# Designing a minibinder against Spiroplasma dihydrofolate reductase

The surface covered by the binder was a stretch of helix and its neighbouring loops on Spiroplasma dihydrofolate reductase, where nonpolar side chains lay among charged ones. The binder was an 89-residue helical miniprotein.

Target sequence: MIKLIWAQTKSGIIGKDNKLPWKISQEMAFFKAMTINKAILMGRKTFEAIGSKALPDRQNFVLSSQNTSNSDNLEWIKDVNELIQKYKNNNKEDLMVIGGSQVYKLLFPFADELIVSIIKKDYDGDTKFPDLSFSDFRVYSEEEYDDFIVKKYERIF

Starting binder sequence: EDLSSMSLEEKYSYAKDMMEDLFNKNKDKLSDSEKEEYESYLEKLEEMKKKGASTIELVDLMFDFSDKLEEDTNSDLNNFYIFVMQLIL

Structure prediction before any mutation:
């Protein structure tokens, strides 16, 4: 399955100065729990924001036009077509799309699920989640944490 | 190096080194009362280590430390933020 996972404010802010505006350890732990032992897809700016290192125990894919050396659990790709074919209609393996804004927009048409952390406090930022319609999705789970609420969406039709 | 897979004791040792380095690099921007507050963070870190407080609790302390230091010094502590994320992710 292809799943988008992100955290945002109520107003849709996902970043400021190429990092998160908030620092919430429980949300980071949630993100790890949702992504561990899966494939993850990110853009180059997101890879830089996490320290230019592969996240451990996950197959990391970084979308970039530049050629860079692959390593164990880290693969640089120039387009998403092969990943979409591998994970589309695949109910045994997940591709977790972890950002940024352009990569979310690119993969959204193929997403089976959306996993959204809504941060309770307001934060200013310079990057928003793309203006995309969720009309093809329904919420199937809501879980409240101290500092955020997780909403999980599934595609209908 | 996979920081998230380190033992809790190793994480505390790494956190102490990083918090001390960060404080020492910025202490010339701090008042004497502010310096005392940061020393109390290091004391709290040792107290939490003795109690075996979790990685989540450790990371919360490290975020509180760096947030206060950014505010007091008007500094960008992004490298420290990345280090703290790597203890969890």
């Amino acid at each position: 399955m292809i799943k988008l996972i992100w955290a945002q404010t109520k107003s849709g802010i996902i970043g400021k100065d190429n990092k998160l505006p908030w620092k919430i350890s429980q949300e980071m732990a949630f993100f790890k729990a949702m992504t561990i032992n899966k494939a993850i897809l990110m853009g180059r700016k997101t890879f830089e924001a996490i320290g230019s290192k592969a996240l451990p125990d996950r197959q990391n894919f970084v979308l970039s036009s530049q050629n860079t050396s692959n390593s164990d659990n880290l693969e640089w790709i120039k387009d998403v077509n092969e990943l979409i074919q591998k994970y589309k209609n695949n109910n045994k393996e997940d591709l977790m799309v972890i950002g940024g804004s352009q990569v979310y927009k690119l993969l959204f048409p193929f997403a089976d699920e959306l996993i959204v952390s809504i941060i309770k406090k307001d934060y200013d930022g310079d990057t928003k989640f793309p203006d995309l319609s969720f009309s093809d999705f329904r919420v199937y789970s809501e879980e409240e944490y101290d500092d955020f609420i997780v909403k999980k969406y599934e595609r209908i039709f | 190096e996979d920081l998230s897979s380190m033992s809790l004791e190793e994480k505390y040792s790494y956190a102490k080194d990083m918090m001390e380095d960060l404080f020492n690099k910025n202490k010339d921007k701090l008042s004497d009362s502010e310096k005392e507050e940061y020393e109390s963070y290091l004391e709290k870190l040792e107290e939490m280590k003795k109690k075996g407080a979790s990685t989540i609790e450790l990371v919360d302390l490290m975020f509180d430390f760096s947030d206060k230091l950014e505010e007091d010094t008007n500094s960008d502590l992004n490298n420290f933020y990345i280090f703290v994320m790597q203890l969890i992710l």

The binder's third helix lay against target K23, S25 and M28, while its fourth helix and tail reached across M28 toward F31, L55 and R58. Every structure and binding outcome here was computed, and none came from an experiment.

Each design was made from the current lead, initially the starting binder, and compared with it. Only edits predicted to be beneficial were carried forward.

## D60→S + M85→R

This pair was predicted to be strongly deleterious. Binder D60, in helix 3, had hydrogen-bonded to target S25, and M85, in helix 4, had rested on M28. The binder shifted to another pose, where S60 only grazed target A29 and R85 bonded to the backbone of A33 and I36, near the like-charged K38. Neither edit could be blamed individually.

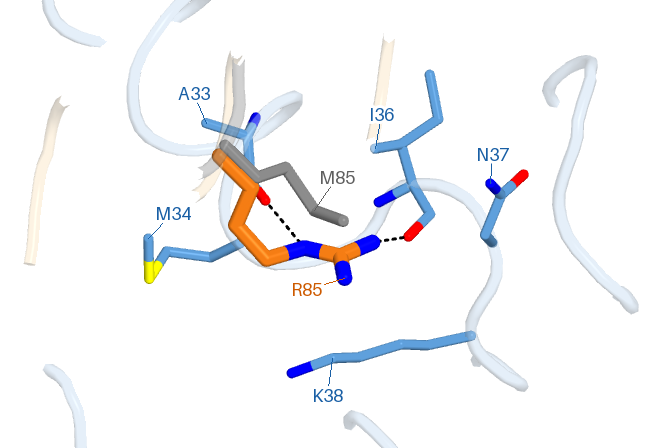
M85→R near target A33, I36 and K38, with the old binder overlaid on the new pose, the old side chain gray, the new one orange and target residues blue. Here and below, any dashes link polar atoms that lie close in one sampled model; the text goes by what most predictions agree on, which may be fewer bonds.

## D76→G + I82→E

The prediction for these edits was strongly deleterious. Glycine at binder loop position 76 removed a salt bridge to target K19. E82, in helix 4, still lay against target G51, but put a charge where a hydrocarbon had been. Either change could have been costly.

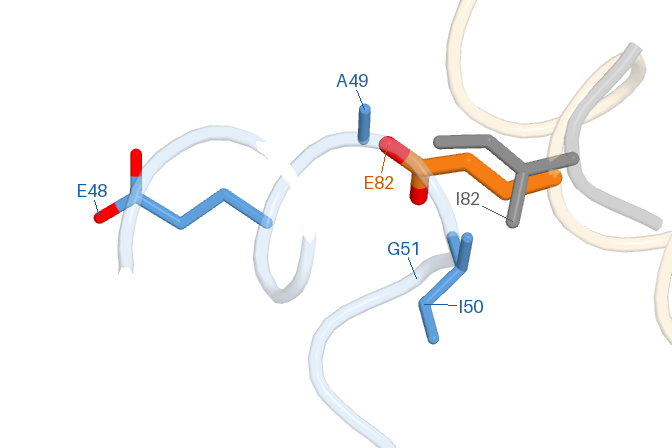
I82→E beside target E48, A49, I50 and G51.

## I88→L

This edit was predicted to be neutral. Binder I88, in helix 4, had touched target S25, M28 and A29, with a backbone hydrogen bond to K32. Leucine kept all but the A29 contact, suggesting some freedom in side-chain shape.

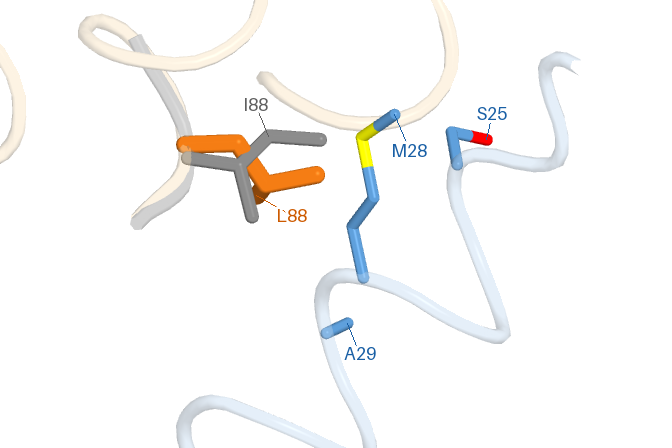
I88→L beside target S25, M28 and A29.

## F63→D

Aspartate here was predicted to be deleterious. The ring of binder F63, in helix 3, had covered target K23 and M28, whereas D63 reached only K23. A new hydrogen bond from binder S66 to K23 apparently could not repay the lost nonpolar packing.

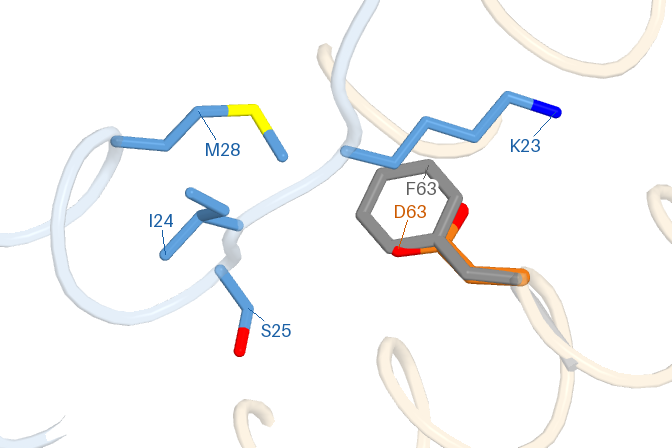
F63→D beside target K23, I24, S25 and M28.

## A15→G

The predicted effect was neutral. Binder position 15, in helix 1, made no lasting target contact as either residue. Glycine can weaken a helix, but no cost showed here.

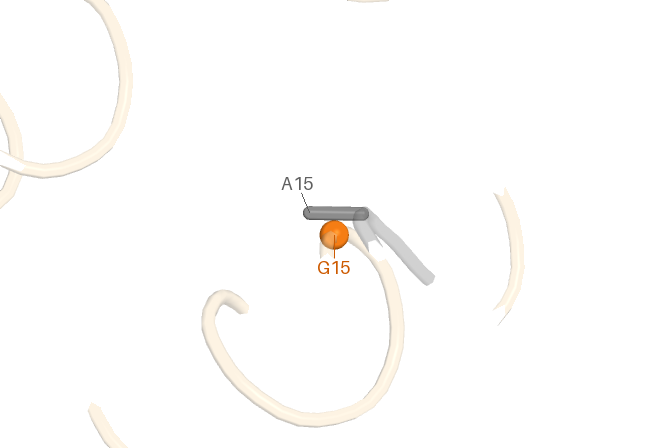
A15→G, with no target residue near enough to draw.

## L89→E

This edit alone was predicted to be strongly deleterious. The binder's terminal L89 had nestled against target M28, F31 and L55. Glutamate lost M28 while gaining a salt bridge to R58 and a backbone hydrogen bond to K32. Placing a carboxylate against a greasy patch probably cost more than those bonds returned.

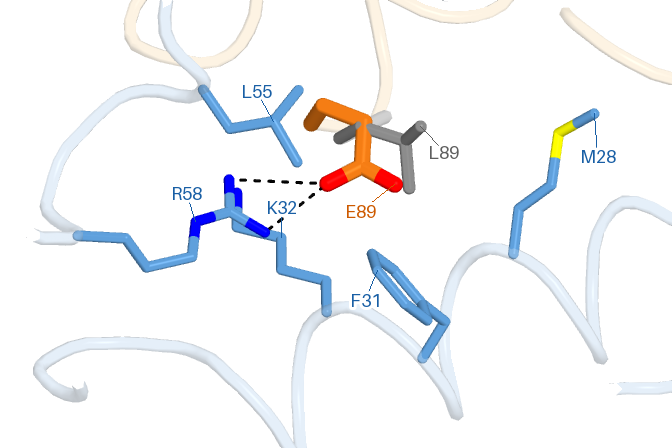
L89→E among target M28, F31, K32, L55 and R58.

## I88→M

Methionine was predicted to be neutral. Binder M88 gave up target S25 but retained M28, A29 and the backbone bond to K32. A flexible hydrophobic chain seemed to serve as well as a branched one.

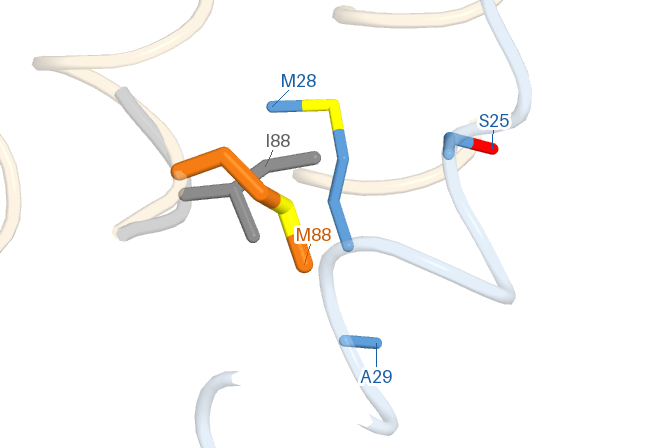
I88→M beside target S25, M28 and A29.

## M85→Q

This substitution was predicted to be neutral. Glutamine at binder position 85 lay against target M28 as methionine had, so an uncharged polar chain of similar length appeared acceptable.

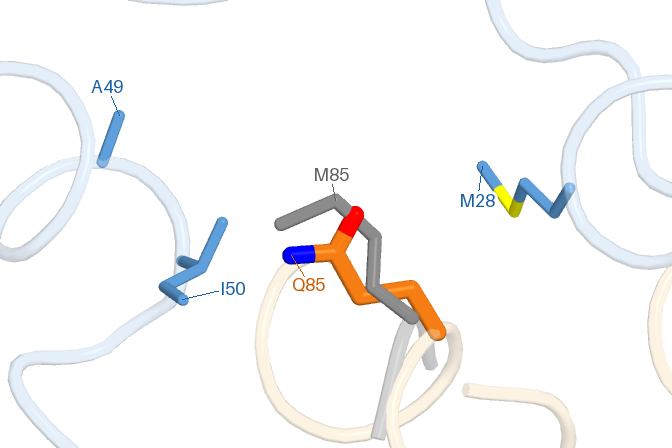
M85→Q beside target M28, A49 and I50.

## D60→G + M85→L

Together these edits were predicted to be strongly deleterious. No reliable pose emerged, so new contacts could not be read. Glycine removed the binder side chain that had bonded to target S25 and may have loosened helix 3. Both designs lacking D60 had fared badly, but both also changed M85, leaving the cause unresolved.

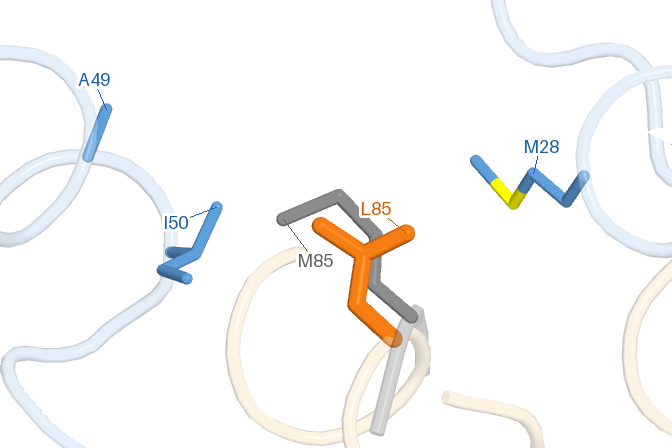
M85→L with target M28, A49 and I50.

## S5→K

Lysine here was predicted to be beneficial. Binder S5, in the N-terminal loop, had made no sustained target contact. K5 formed a salt bridge with target D57, and binder D2 no longer sat close to that like charge. Better charge matching was the likely explanation, and this design became the current lead.

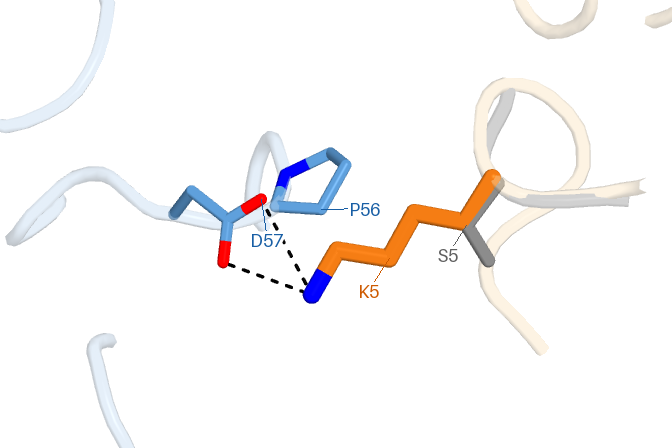
S5→K beside target P56 and D57.

## I88→L

On the lead carrying K5, this edit was again predicted to be neutral. Binder L88 held target S25 and M28 but released A29, while binder I56 moved from S25 to A29. The neighbours effectively shared out the same surface.

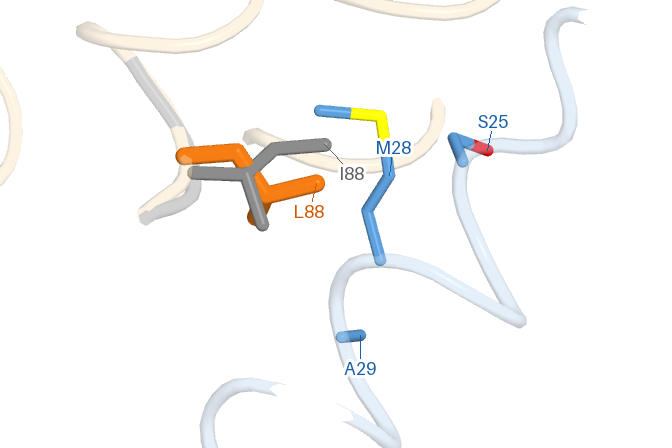
I88→L near target S25, M28 and A29.

## S4→E + L89→W

The combination was predicted to be deleterious. Binder S4, in the N-terminal loop, had only brushed the target; E4 formed a salt bridge with K32 but approached the like-charged D57. W89 kept leucine's partners and added target I50, while binder M85 shifted from M28 to I50. Repulsion or crowding could have outweighed the added contacts.

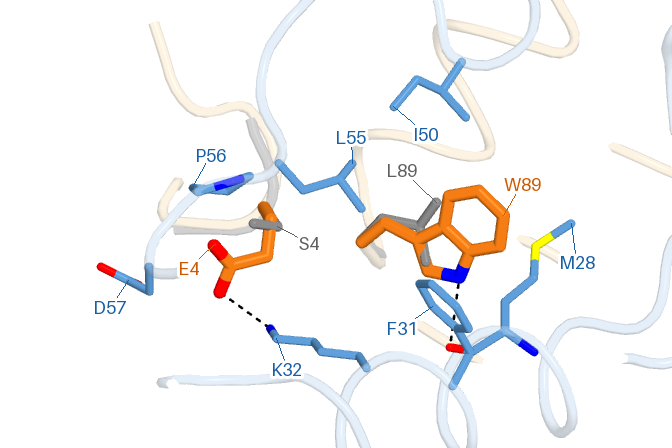
L89→W and S4→E among target M28, F31, K32, I50, L55, P56 and D57.

## F63→D

Repeated on the current lead, this edit was still predicted to be deleterious. Binder position 63 again lost target M28, and the bridge from binder D76 to target K19 also disappeared. The repeat strengthened the case for nonpolar bulk here.

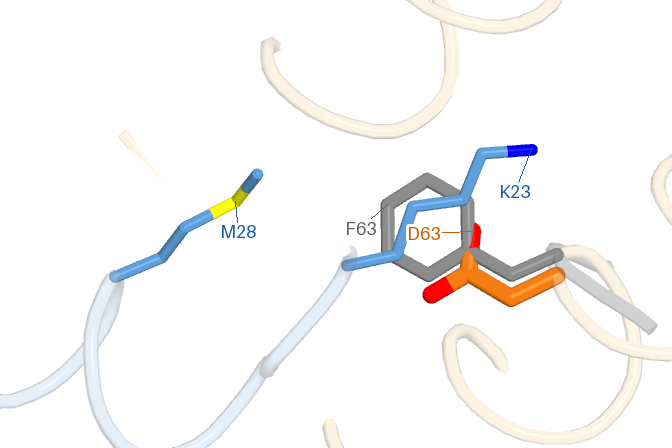
F63→D near target K23 and M28.

## I56→V

The smaller side chain was predicted to be neutral. Binder V56, in helix 3, kept isoleucine's contact with target S25, added a backbone hydrogen bond to it and touched Q26. Losses elsewhere, of binder bonds to target K19 and K32, may have offset those gains.

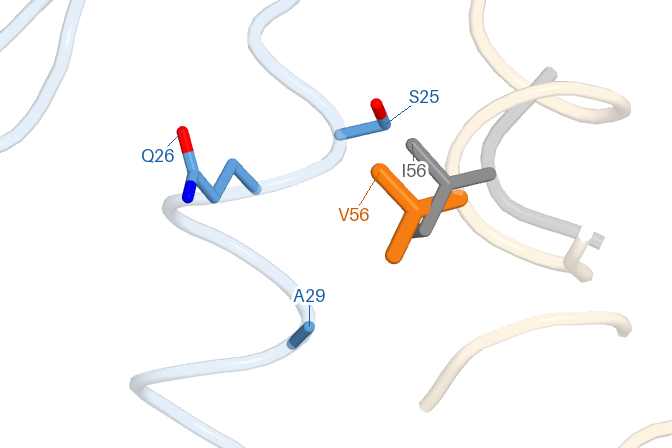
I56→V beside target S25, Q26 and A29.

## D67→I + I88→S

A strongly deleterious effect was predicted for this pair. Binder I67, in helix 3, still touched target K23 but could not form aspartate's salt bridge. S88 kept only the backbone bond to K32, losing its packing on S25, M28 and A29. The electrostatic and packing losses could not be separated.

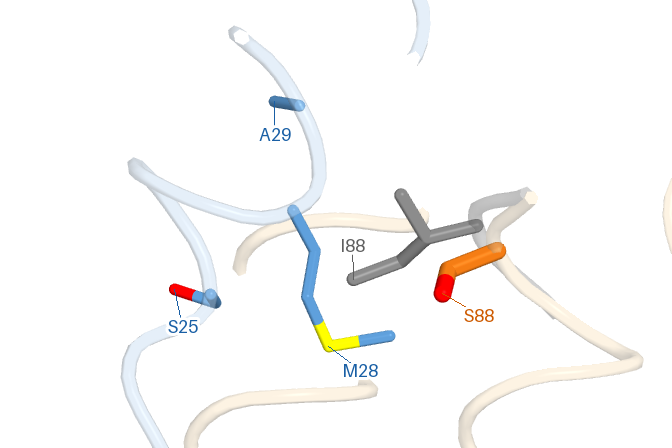
I88→S near target S25, M28 and A29.

## I82→V

This trim was predicted to be neutral. Binder I82 had rested on target G51, whereas valine merely skimmed A49, I50 and G51. Close packing there seemed dispensable.

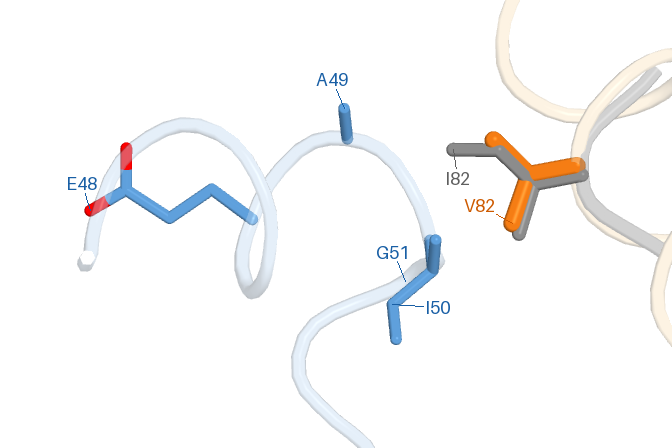
I82→V beside target E48, A49, I50 and G51.

## S4→R + I88→V

These edits were predicted to be deleterious. Binder R4 found no stable partner, and V88 lost target S25, although M88 had done so without penalty. Binder D2 and I82 also came away from target P56 and G51, respectively. The contacts did not single out either edit.

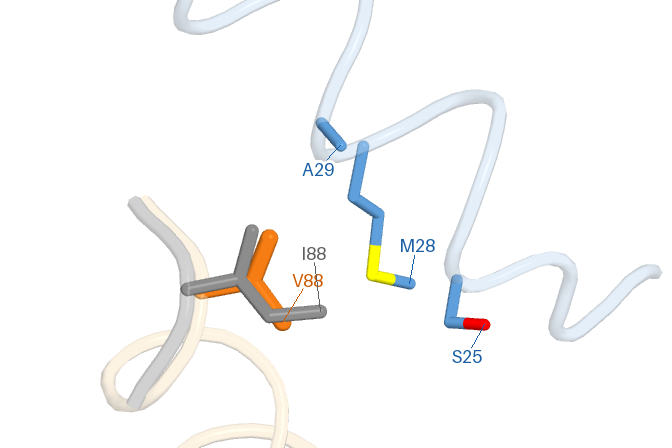
I88→V beside target S25, M28 and A29.

## I56→L + I88→Y

This pair was predicted to be beneficial. Binder L56 spanned target S25 and A29. Y88 left S25 but kept M28, A29 and the backbone bond, and now lay against K32, whose long aliphatic stem can suit an aromatic ring. Binder D60 and M85 also gained packing on target S25 and I50, respectively. Fuller coverage of the target helix plausibly helped, though neither edit was tested alone. Both were carried forward.

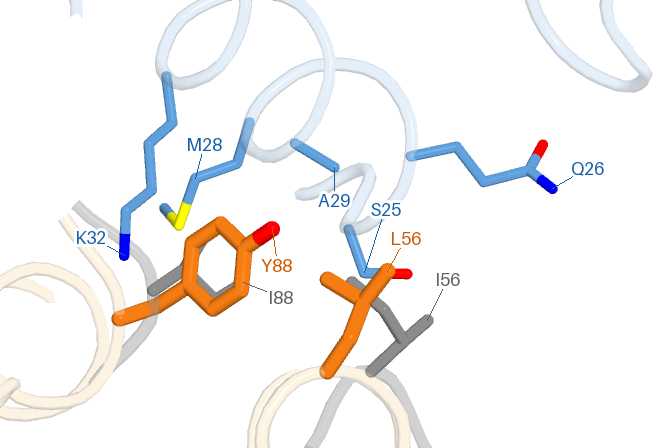
I88→Y and I56→L beside target S25, Q26, M28, A29 and K32.

## The resulting binder

The best design overall carried S5→K + I56→L + I88→Y. It had a confidently modelled interface and was predicted to improve on the start.

Final binder sequence: EDLSKMSLEEKYSYAKDMMEDLFNKNKDKLSDSEKEEYESYLEKLEEMKKKGASTLELVDLMFDFSDKLEEDTNSDLNNFYIFVMQLYL

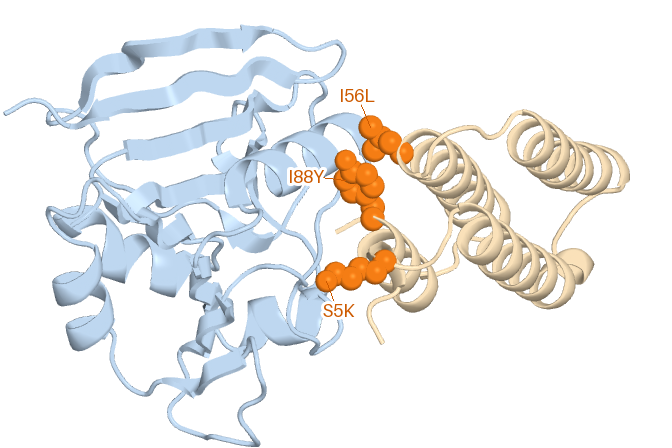
The final complex, with the target pale blue, the binder pale orange and side chains differing from the start as orange spheres.

## What the target wanted

The predictions favored a nonpolar core around target M28, F31 and L55, supplied by binder F63 and L89. An acid at either position was costly, even when it brought a salt bridge. Position 88 accepted isoleucine, leucine or methionine, and did best as tyrosine alongside L56. Position 85 tolerated glutamine, and positions 56 and 82 tolerated valine.

Around that core, the predictions favored complementary charges, most clearly binder K5 opposite target D57. The best design also kept D67 and E70 against target K23, D76 against K19 and D60 bonded to S25, although none was tested in isolation.

Beyond acids in the core, the changes to avoid, on the weaker evidence of paired edits, were removing those acidic partners, shrinking position 88 to serine or valine, enlarging position 89 to tryptophan, and charging positions 4, 82 or 85.